Q: The target is an anti-sigma factor antagonist from Micromonosporaceae, possibly just one domain of it: MTDHSLTVTTRAVGERVAVLTVSGEIDRASREVLATAAADVLEQGRHRLVLDLTGLEFCDSSGLSLFVELHRRTLALAGGLRLGGARPLVATVILATSLDRLLRLHPTADAAVDAALRDD

The starting binder is a nanobody, numbered sequentially along its chain: DVQLQASGGGSVQAGGSLRLSCVASQNPSNFYFMGWYRQVPGSQRERVALIGVGFIDYAGSVEGRFTISRDNAKNSIYLQMNNLKPEDSAVYYCRAGTDSDYWGQGTQVTVSS

Predicted complex (target, then binder):
Amino acid sequence: MTDHSLTVTTRAVGERVAVLTVSGEIDRASREVLATAAADVLEQGRHRLVLDLTGLEFCDSSGLSLFVELHRRTLALAGGLRLGGARPLVATVILATSLDRLLRLHPTADAAVDAALRDD
Amino acid sequence: DVQLQASGGGSVQAGGSLRLSCVASQNPSNFYFMGWYRQVPGSQRERVALIGVGFIDYAGSVEGRFTISRDNAKNSIYLQMNNLKPEDSAVYYCRAGTDSDYWGQGTQVTVSS
Repeated sequence: MTDHSLTVTTRAVGERVAVLTVSGEIDRASREVLATAAADVLEQGRHRLVLDLTGLEFCDSSGLSLFVELHRRTLALAGGLRLGGARPLVATVILATSLDRLLRLHPTADAAVDAALRDD
Repeated sequence: DVQLQASGGGSVQAGGSLRLSCVASQNPSNFYFMGWYRQVPGSQRERVALIGVGFIDYAGSVEGRFTISRDNAKNSIYLQMNNLKPEDSAVYYCRAGTDSDYWGQGTQVTVSS
């Protein structure tokens, strides 16, 4: 059994945005690292989440489920979820499952942050 | 806002070729991807080919026959369609997304046996 690690760091942008920088691999064993970091920033009142996925190497169905959950949770809090810098492997899985209709993909985390700051 | 204009559709015999063009009102690199979808009446739009930063994706039914390309200086993407088959007949739509989904007007492709 190969262990895969996931690192998530957070930073605040303005009053309402949090950027979660994700590195490594998301699977059933590691997804809780992201879920906990996201829950913490949501509890702090930052309901516009940007996931910086430039360091995300792999994401299975449990990770996609978490993205959908965060999308729905942030909308319920009058915020939103945006994904920046997804690598081709991750983007391909999102497109193959038709989740691109829910998940907002941006070329870079900076583009996603700029869009999150302009949300009404 | 973003405007997309698709062109290049038409009628062709099976085995023939067509080239679709889509001109965007802004730089294609501002979007995660641009690409082509197609639809026959009564069906959902299906993915045909997408091009983004560092990736190109083709539906299995067109791989090897269709080639997508991008010219950022002209704000355009293209779909070269070779060895066309009757089942390729559809309205082809250009898309740019996915932050705010933008769709062009369709262009009809008709392939006769």

A: All structures and binding effects here are computed rather than measured, so they may be mistaken.

Q: How does the binder mutant Y32W+V53P+R95K fare?

A: It scores far below the parent sequence. In the parent, CDR1 Tyr32 hydrogen-bonds to the backbone of target Ala86 and rests against Ala91, Leu105 and His106. CDR3 Arg95 forms a salt bridge with target Asp100, while CDR2 Val53 has no lasting contact. The mutant cannot be placed reliably, so no single change can be blamed.

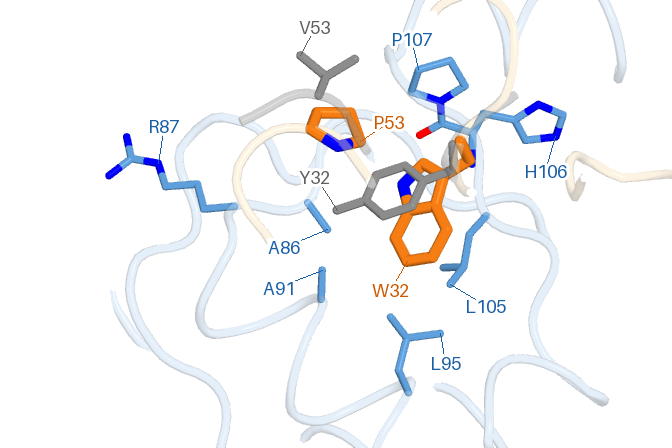
Y32W and V53P near target Ala86, Ala91, Leu105 and Pro107, with old side chains gray, new ones orange and target residues blue. Throughout, dashed lines are the polar contacts of just the one model drawn; some don't hold up in repeat predictions, and the text doesn't count them.

Q: What about F31L+L50E+R95S?

A: This ranks much worse, with no dependable binding arrangement. CDR1 Phe31 only grazes target Pro107, but CDR2 Leu50 lies against Leu95 on a target helix. Glutamate would put a charge beside that hydrophobic side chain, and serine cannot keep the salt bridge to Asp100. Either could be costly.

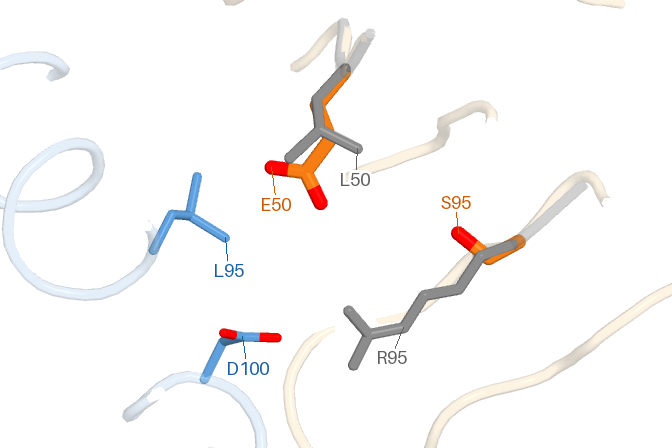
L50E and R95S overlaid on the parent's pose, with target Leu95 and Asp100.

Q: And G54N+T98G?

A: The score is about level, and the parent sequence stays. CDR2 position 54 only brushes target Pro88 with either residue. CDR3 Thr98 touches target Asp100 and hydrogen-bonds to the backbone of Leu103 and Leu105, whereas glycine keeps just a backbone bond to Leu105. Binder Tyr32 also trades packing at Ala86 for Pro107. The threonine side chain seems dispensable.

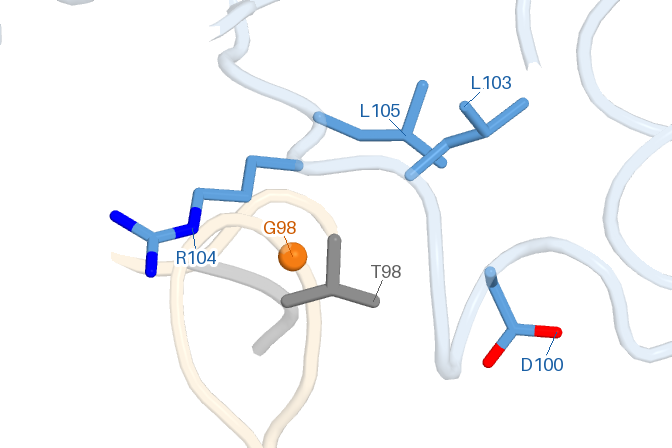
T98G beside target Asp100, Leu103, Arg104 and Leu105.

Q: What does F33A+R95G+D99E do?

A: Predicted affinity decreases sharply, and the binder's placement becomes uncertain. The changes remove the CDR1 Phe33 ring from target Leu95 and the charge that pairs with Asp100. They also lengthen CDR3 Asp99, which forms a salt bridge with target Arg82 and lies against His106. Glutamate keeps that charge, but perhaps not the fit.

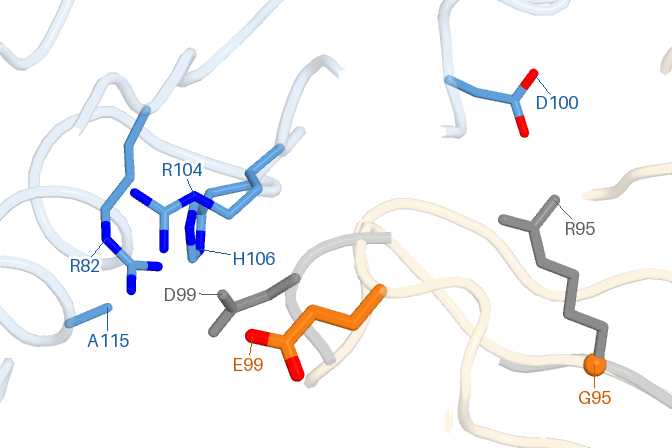
D99E and R95G overlaid on the parent's pose, with target Arg82, Asp100 and His106.

Q: How does F31Y+T98R compare?

A: It comes out far behind in the prediction, without a trustworthy pose. Tyrosine only adds a hydroxyl at the fringe, near target Pro107. Arginine puts a long, charged side chain where Thr98 sits close to the target backbone at Leu103 and Leu105, so crowding is plausible, though untested alone.

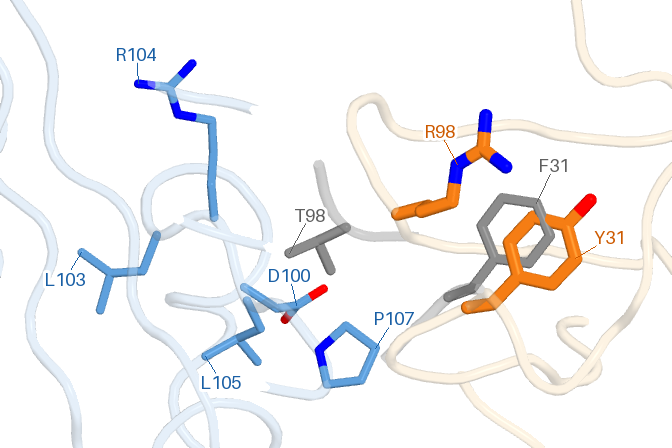
T98R and F31Y overlaid on the parent's pose, with target Leu103, Leu105 and Pro107.

Q: What happens with Y32W+G54N+T98G?

A: It scores far above the parent sequence and takes its place. Trp32 gives up tyrosine's hydrogen bond to target Ala86, but keeps Ala91, Leu105 and His106 and reaches Ile94 and Leu95. Asn54 now bonds to the Ala86 backbone and lies against Pro88, while Gly98 and Asp99 both make backbone bonds to target Leu105.

Since G54N+T98G alone is neutral, tryptophan makes the difference in this background, probably by covering more of the hydrophobic surface between helix and strand. Its poor showing alongside V53P+R95K suggests that its partners matter.

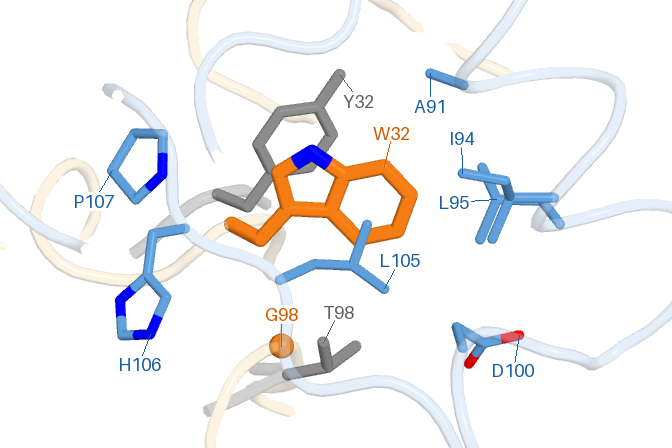
Y32W and T98G with target Ala91, Ile94, Leu95, Leu105 and His106.

Q: From this new parent sequence, how does N30T+R95Q+D99E do?

A: It is greatly inferior by the score, and no reliable complex emerges. CDR1 Asn30 only skims target Pro107. Glutamine removes Arg95's nearness to the like-charged target Arg101, but also its salt bridge with Asp100. Glutamate may again be too long for Asp99's place by target Arg82 and His106.

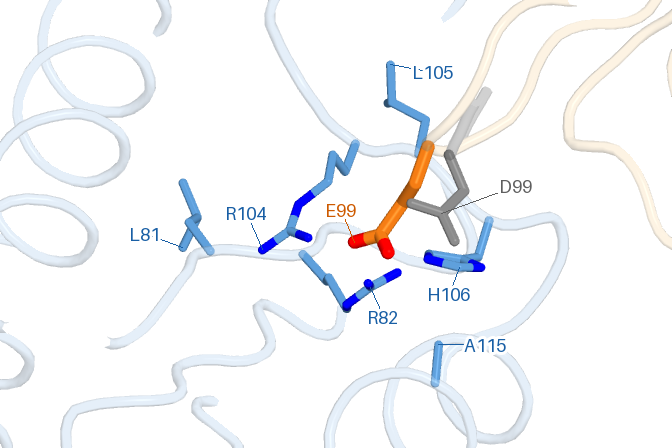
D99E overlaid on the parent's pose, with target Arg82, Leu105 and His106.

Q: And L50W+R95A+G98M?

A: That mutant ranks far worse and has no convincing pose. Alanine drops the salt bridge to target Asp100. Tryptophan adds bulk where Leu50 meets target Leu95, and methionine adds it where Gly98 bonds to the Leu105 backbone. Both are hydrophobic, but there may be no room for them.

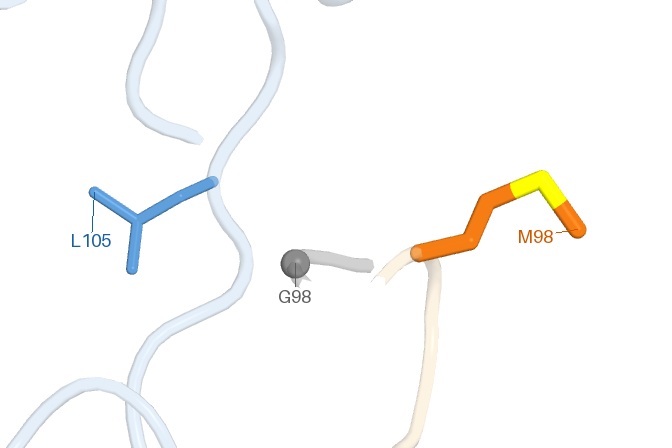
G98M overlaid on the parent's pose, beside target Leu105.

Q: What is the result for S29F+R95Q?

A: Predicted affinity decreases a great deal, and the binder shifts on the target. CDR1 Ser29 lightly touches target Pro107 and Arg95 pairs with Asp100, but neither replacement holds a contact. Binder Trp32 also loses target Ile94, and CDR2 Phe55 loses Pro88. Which change drives the movement is unclear.

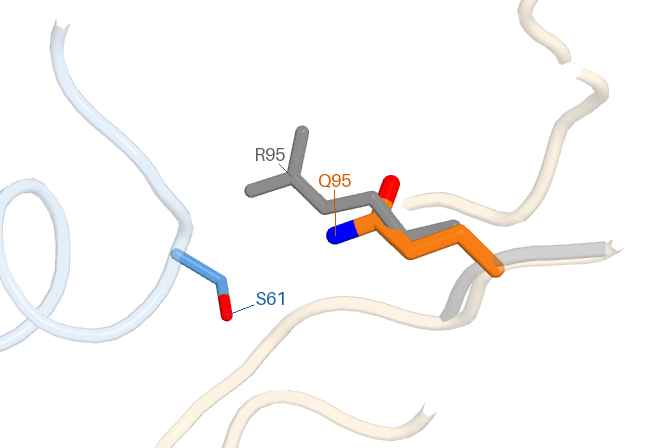
R95Q near target Ser61, with the parent binder overlaid on the mutant's pose.

Q: How about D57N+R95K?

A: It comes out ahead in the prediction and becomes the parent sequence. CDR2 Asp57 has no regular contact, whereas Asn57 settles against target Leu95. Lys95 makes no lasting contact, giving up both the Asp100 salt bridge and the proximity to Arg101. Instead, the binder's framework Arg47 pairs with Asp100 and touches target Leu95, and Asp99 gains contact with target Arg104.

A neutral amide may suit Leu95's surroundings better than a carboxylate, but the two changes cannot be credited separately.

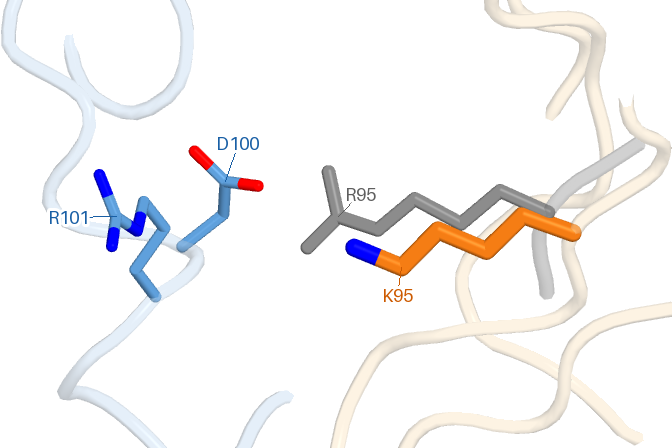
R95K with target Asp100 and Arg101.

Q: What does F33H+F55I do to that parent?

A: The mutant scores well below it. Phe33 by now only brushes target Asp100, and histidine makes no steady contact. Phe55 covers target Pro88, Ala91 and Leu95, while isoleucine trades Pro88 for Thr92. Binder Asp99 also loses a hydrogen bond to target His106. A flat ring may cover this helix better than a branched chain, though F33H could contribute.

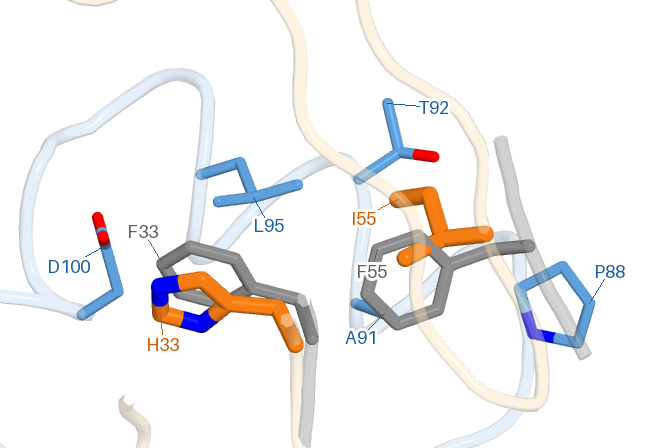
F55I and F33H with target Pro88, Ala91, Thr92, Leu95 and Asp100.

Q: And N30S+F33N+D99N?

A: It is far inferior by the score, with its position on the target unresolved. Asn30 and Phe33 touch the target only lightly, but Asp99 engages Arg82, Arg104, Leu105 and His106 on the target's strands. Asparagine has a similar shape without the charge, so losing the Arg82 salt bridge is a likely contributor.

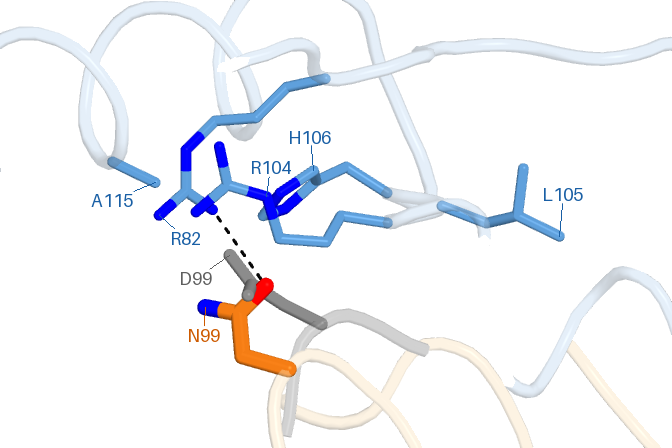
D99N with target Arg82, Arg104, Leu105 and His106.

Q: Where does N30H+F55L land?

A: It falls far behind in the prediction. His30 grazes target Pro107 just as asparagine does. Leu55 keeps target Leu95 but loses Pro88 and Ala91, and binder Arg47 no longer rests against Leu95. As with isoleucine, hydrophobicity seems insufficient without phenylalanine's breadth.

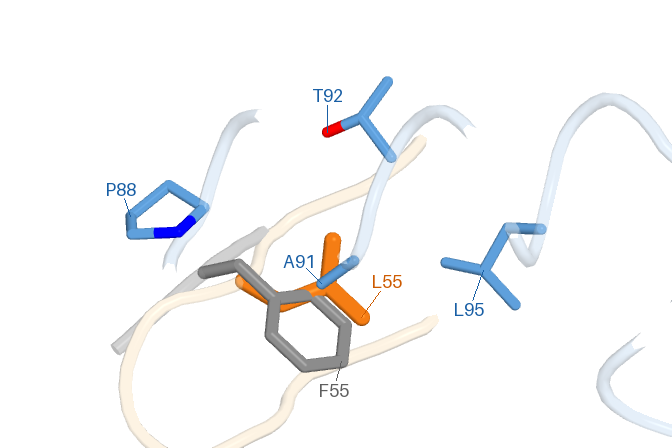
F55L with target Pro88, Ala91, Thr92 and Leu95.

Q: What about S29D+N30D+D99A?

A: Predicted affinity decreases steeply, and the model finds no dependable pose. Two negative charges arrive at the CDR1 fringe near target Pro107, while alanine removes the carboxylate that pairs with target Arg82. That loss is the more obvious suspect, but it is not isolated.

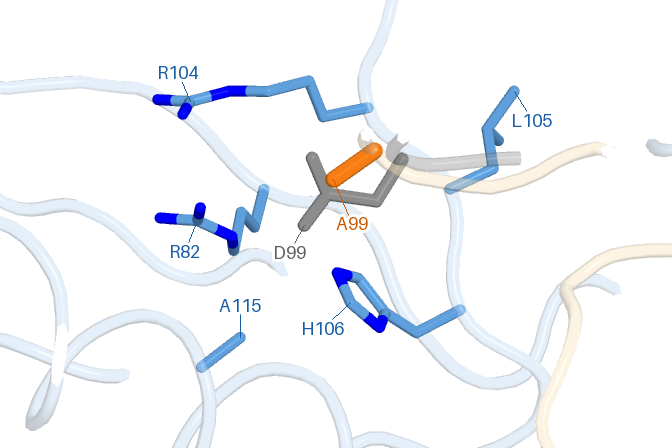
D99A overlaid on the parent's pose, with target Arg82, Arg104 and His106.

Q: How does W32Y+G98T fare?

A: It ranks much worse and cannot be placed with confidence. Restoring these starting residues shrinks the ring spanning target Ala91, Ile94, Leu95, Leu105 and His106, and returns a side chain beside the backbone bond to Leu105. This fits the earlier gain from tryptophan, although threonine may share the blame.

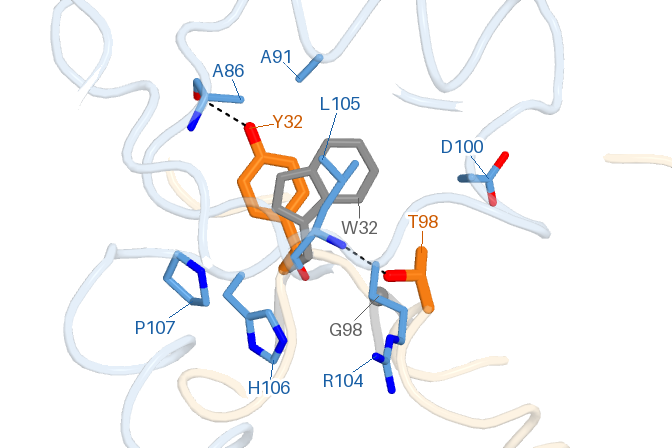
W32Y and G98T with target Ala86, Ala91, Leu105 and His106.

Q: And S29Y+L50D+N54E?

A: It scores far below the parent sequence. Tyr29 remains marginal at target Pro107. Asp50 still touches target Leu95, but sets a charge against a hydrophobic group. Glu54 loses the Ala86 hydrogen bond and only brushes Pro88; unlike asparagine, its side chain cannot donate to a backbone carbonyl. New binder contacts, including Lys95 with target Asp100, evidently do not compensate.

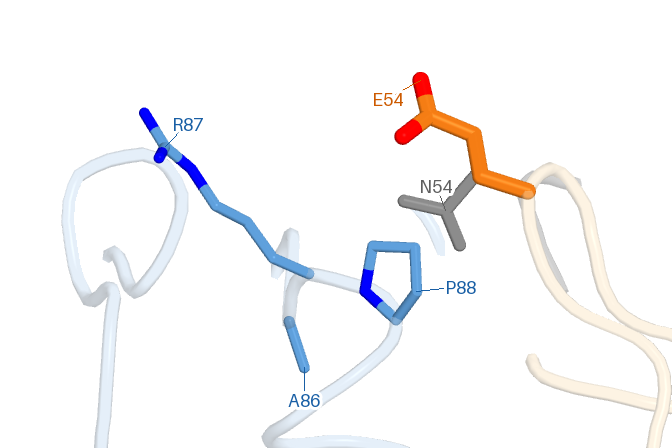
N54E with target Ala86, Arg87 and Pro88.

Q: What does L50M+N54S+F55Y give?

A: It is markedly inferior by the score. Met50 keeps target Leu95, but Ser54, perhaps too short, loses the Ala86 bond and most of its contact with Pro88. Tyr55 retains Ala91 and Leu95 but not Pro88. Binder Arg47 and Asn57 also let go of target Leu95, so these mild-looking changes together appear to loosen the hold on the helix.

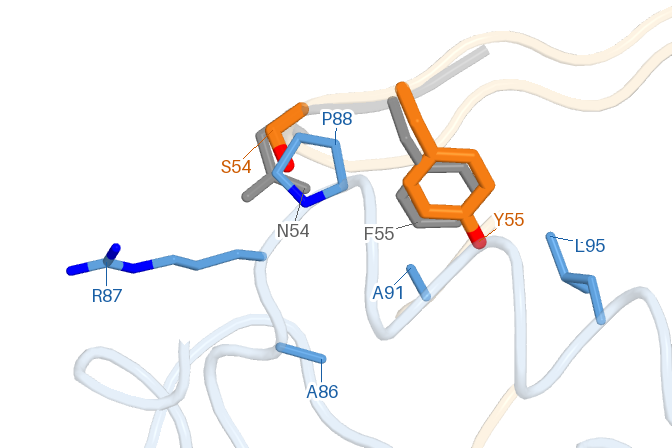
F55Y and N54S with target Ala86, Pro88, Ala91 and Leu95.

Q: Which design is best overall?

A: The one carrying Y32W+G54N+D57N+R95K+T98G ranks far better than the start, and its interface is predicted with confidence: DVQLQASGGGSVQAGGSLRLSCVASQNPSNFWFMGWYRQVPGSQRERVALIGVNFINYAGSVEGRFTISRDNAKNSIYLQMNNLKPEDSAVYYCKAGGDSDYWGQGTQVTVSS

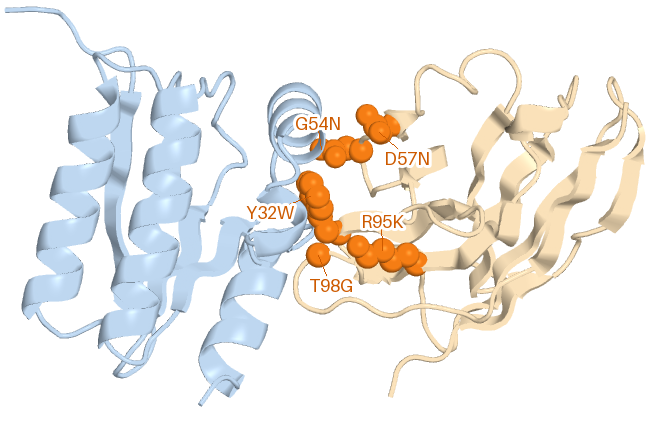
The whole final complex, with the target pale blue, the binder pale orange and side chains that differ from the start as orange spheres.

Q: What does this target want from a binder?

A: The predictions favor broad hydrophobic cover of the target helix around Ala91, Ile94 and Leu95. Binder Trp32 spans from there to Leu105 and His106, Phe55 reaches from Pro88 to Leu95, and Leu50 and neutral Asn57 flank Leu95.

Around that patch they favor well-placed polar groups: binder Asn54 at the target's Ala86 backbone, Arg47 opposite Asp100, and Asp99 opposite Arg82, with Gly98 and Asp99 bonding to the Leu105 backbone. Binder position 95 may need a positive charge even without a steady contact, since every mutant lacking one scores poorly.

The predictions disfavor acidic residues at binder position 50, bulk at 98, and replacing Trp32, Asn54, Phe55 or Asp99. These warnings all come from combined changes, so each is an inference.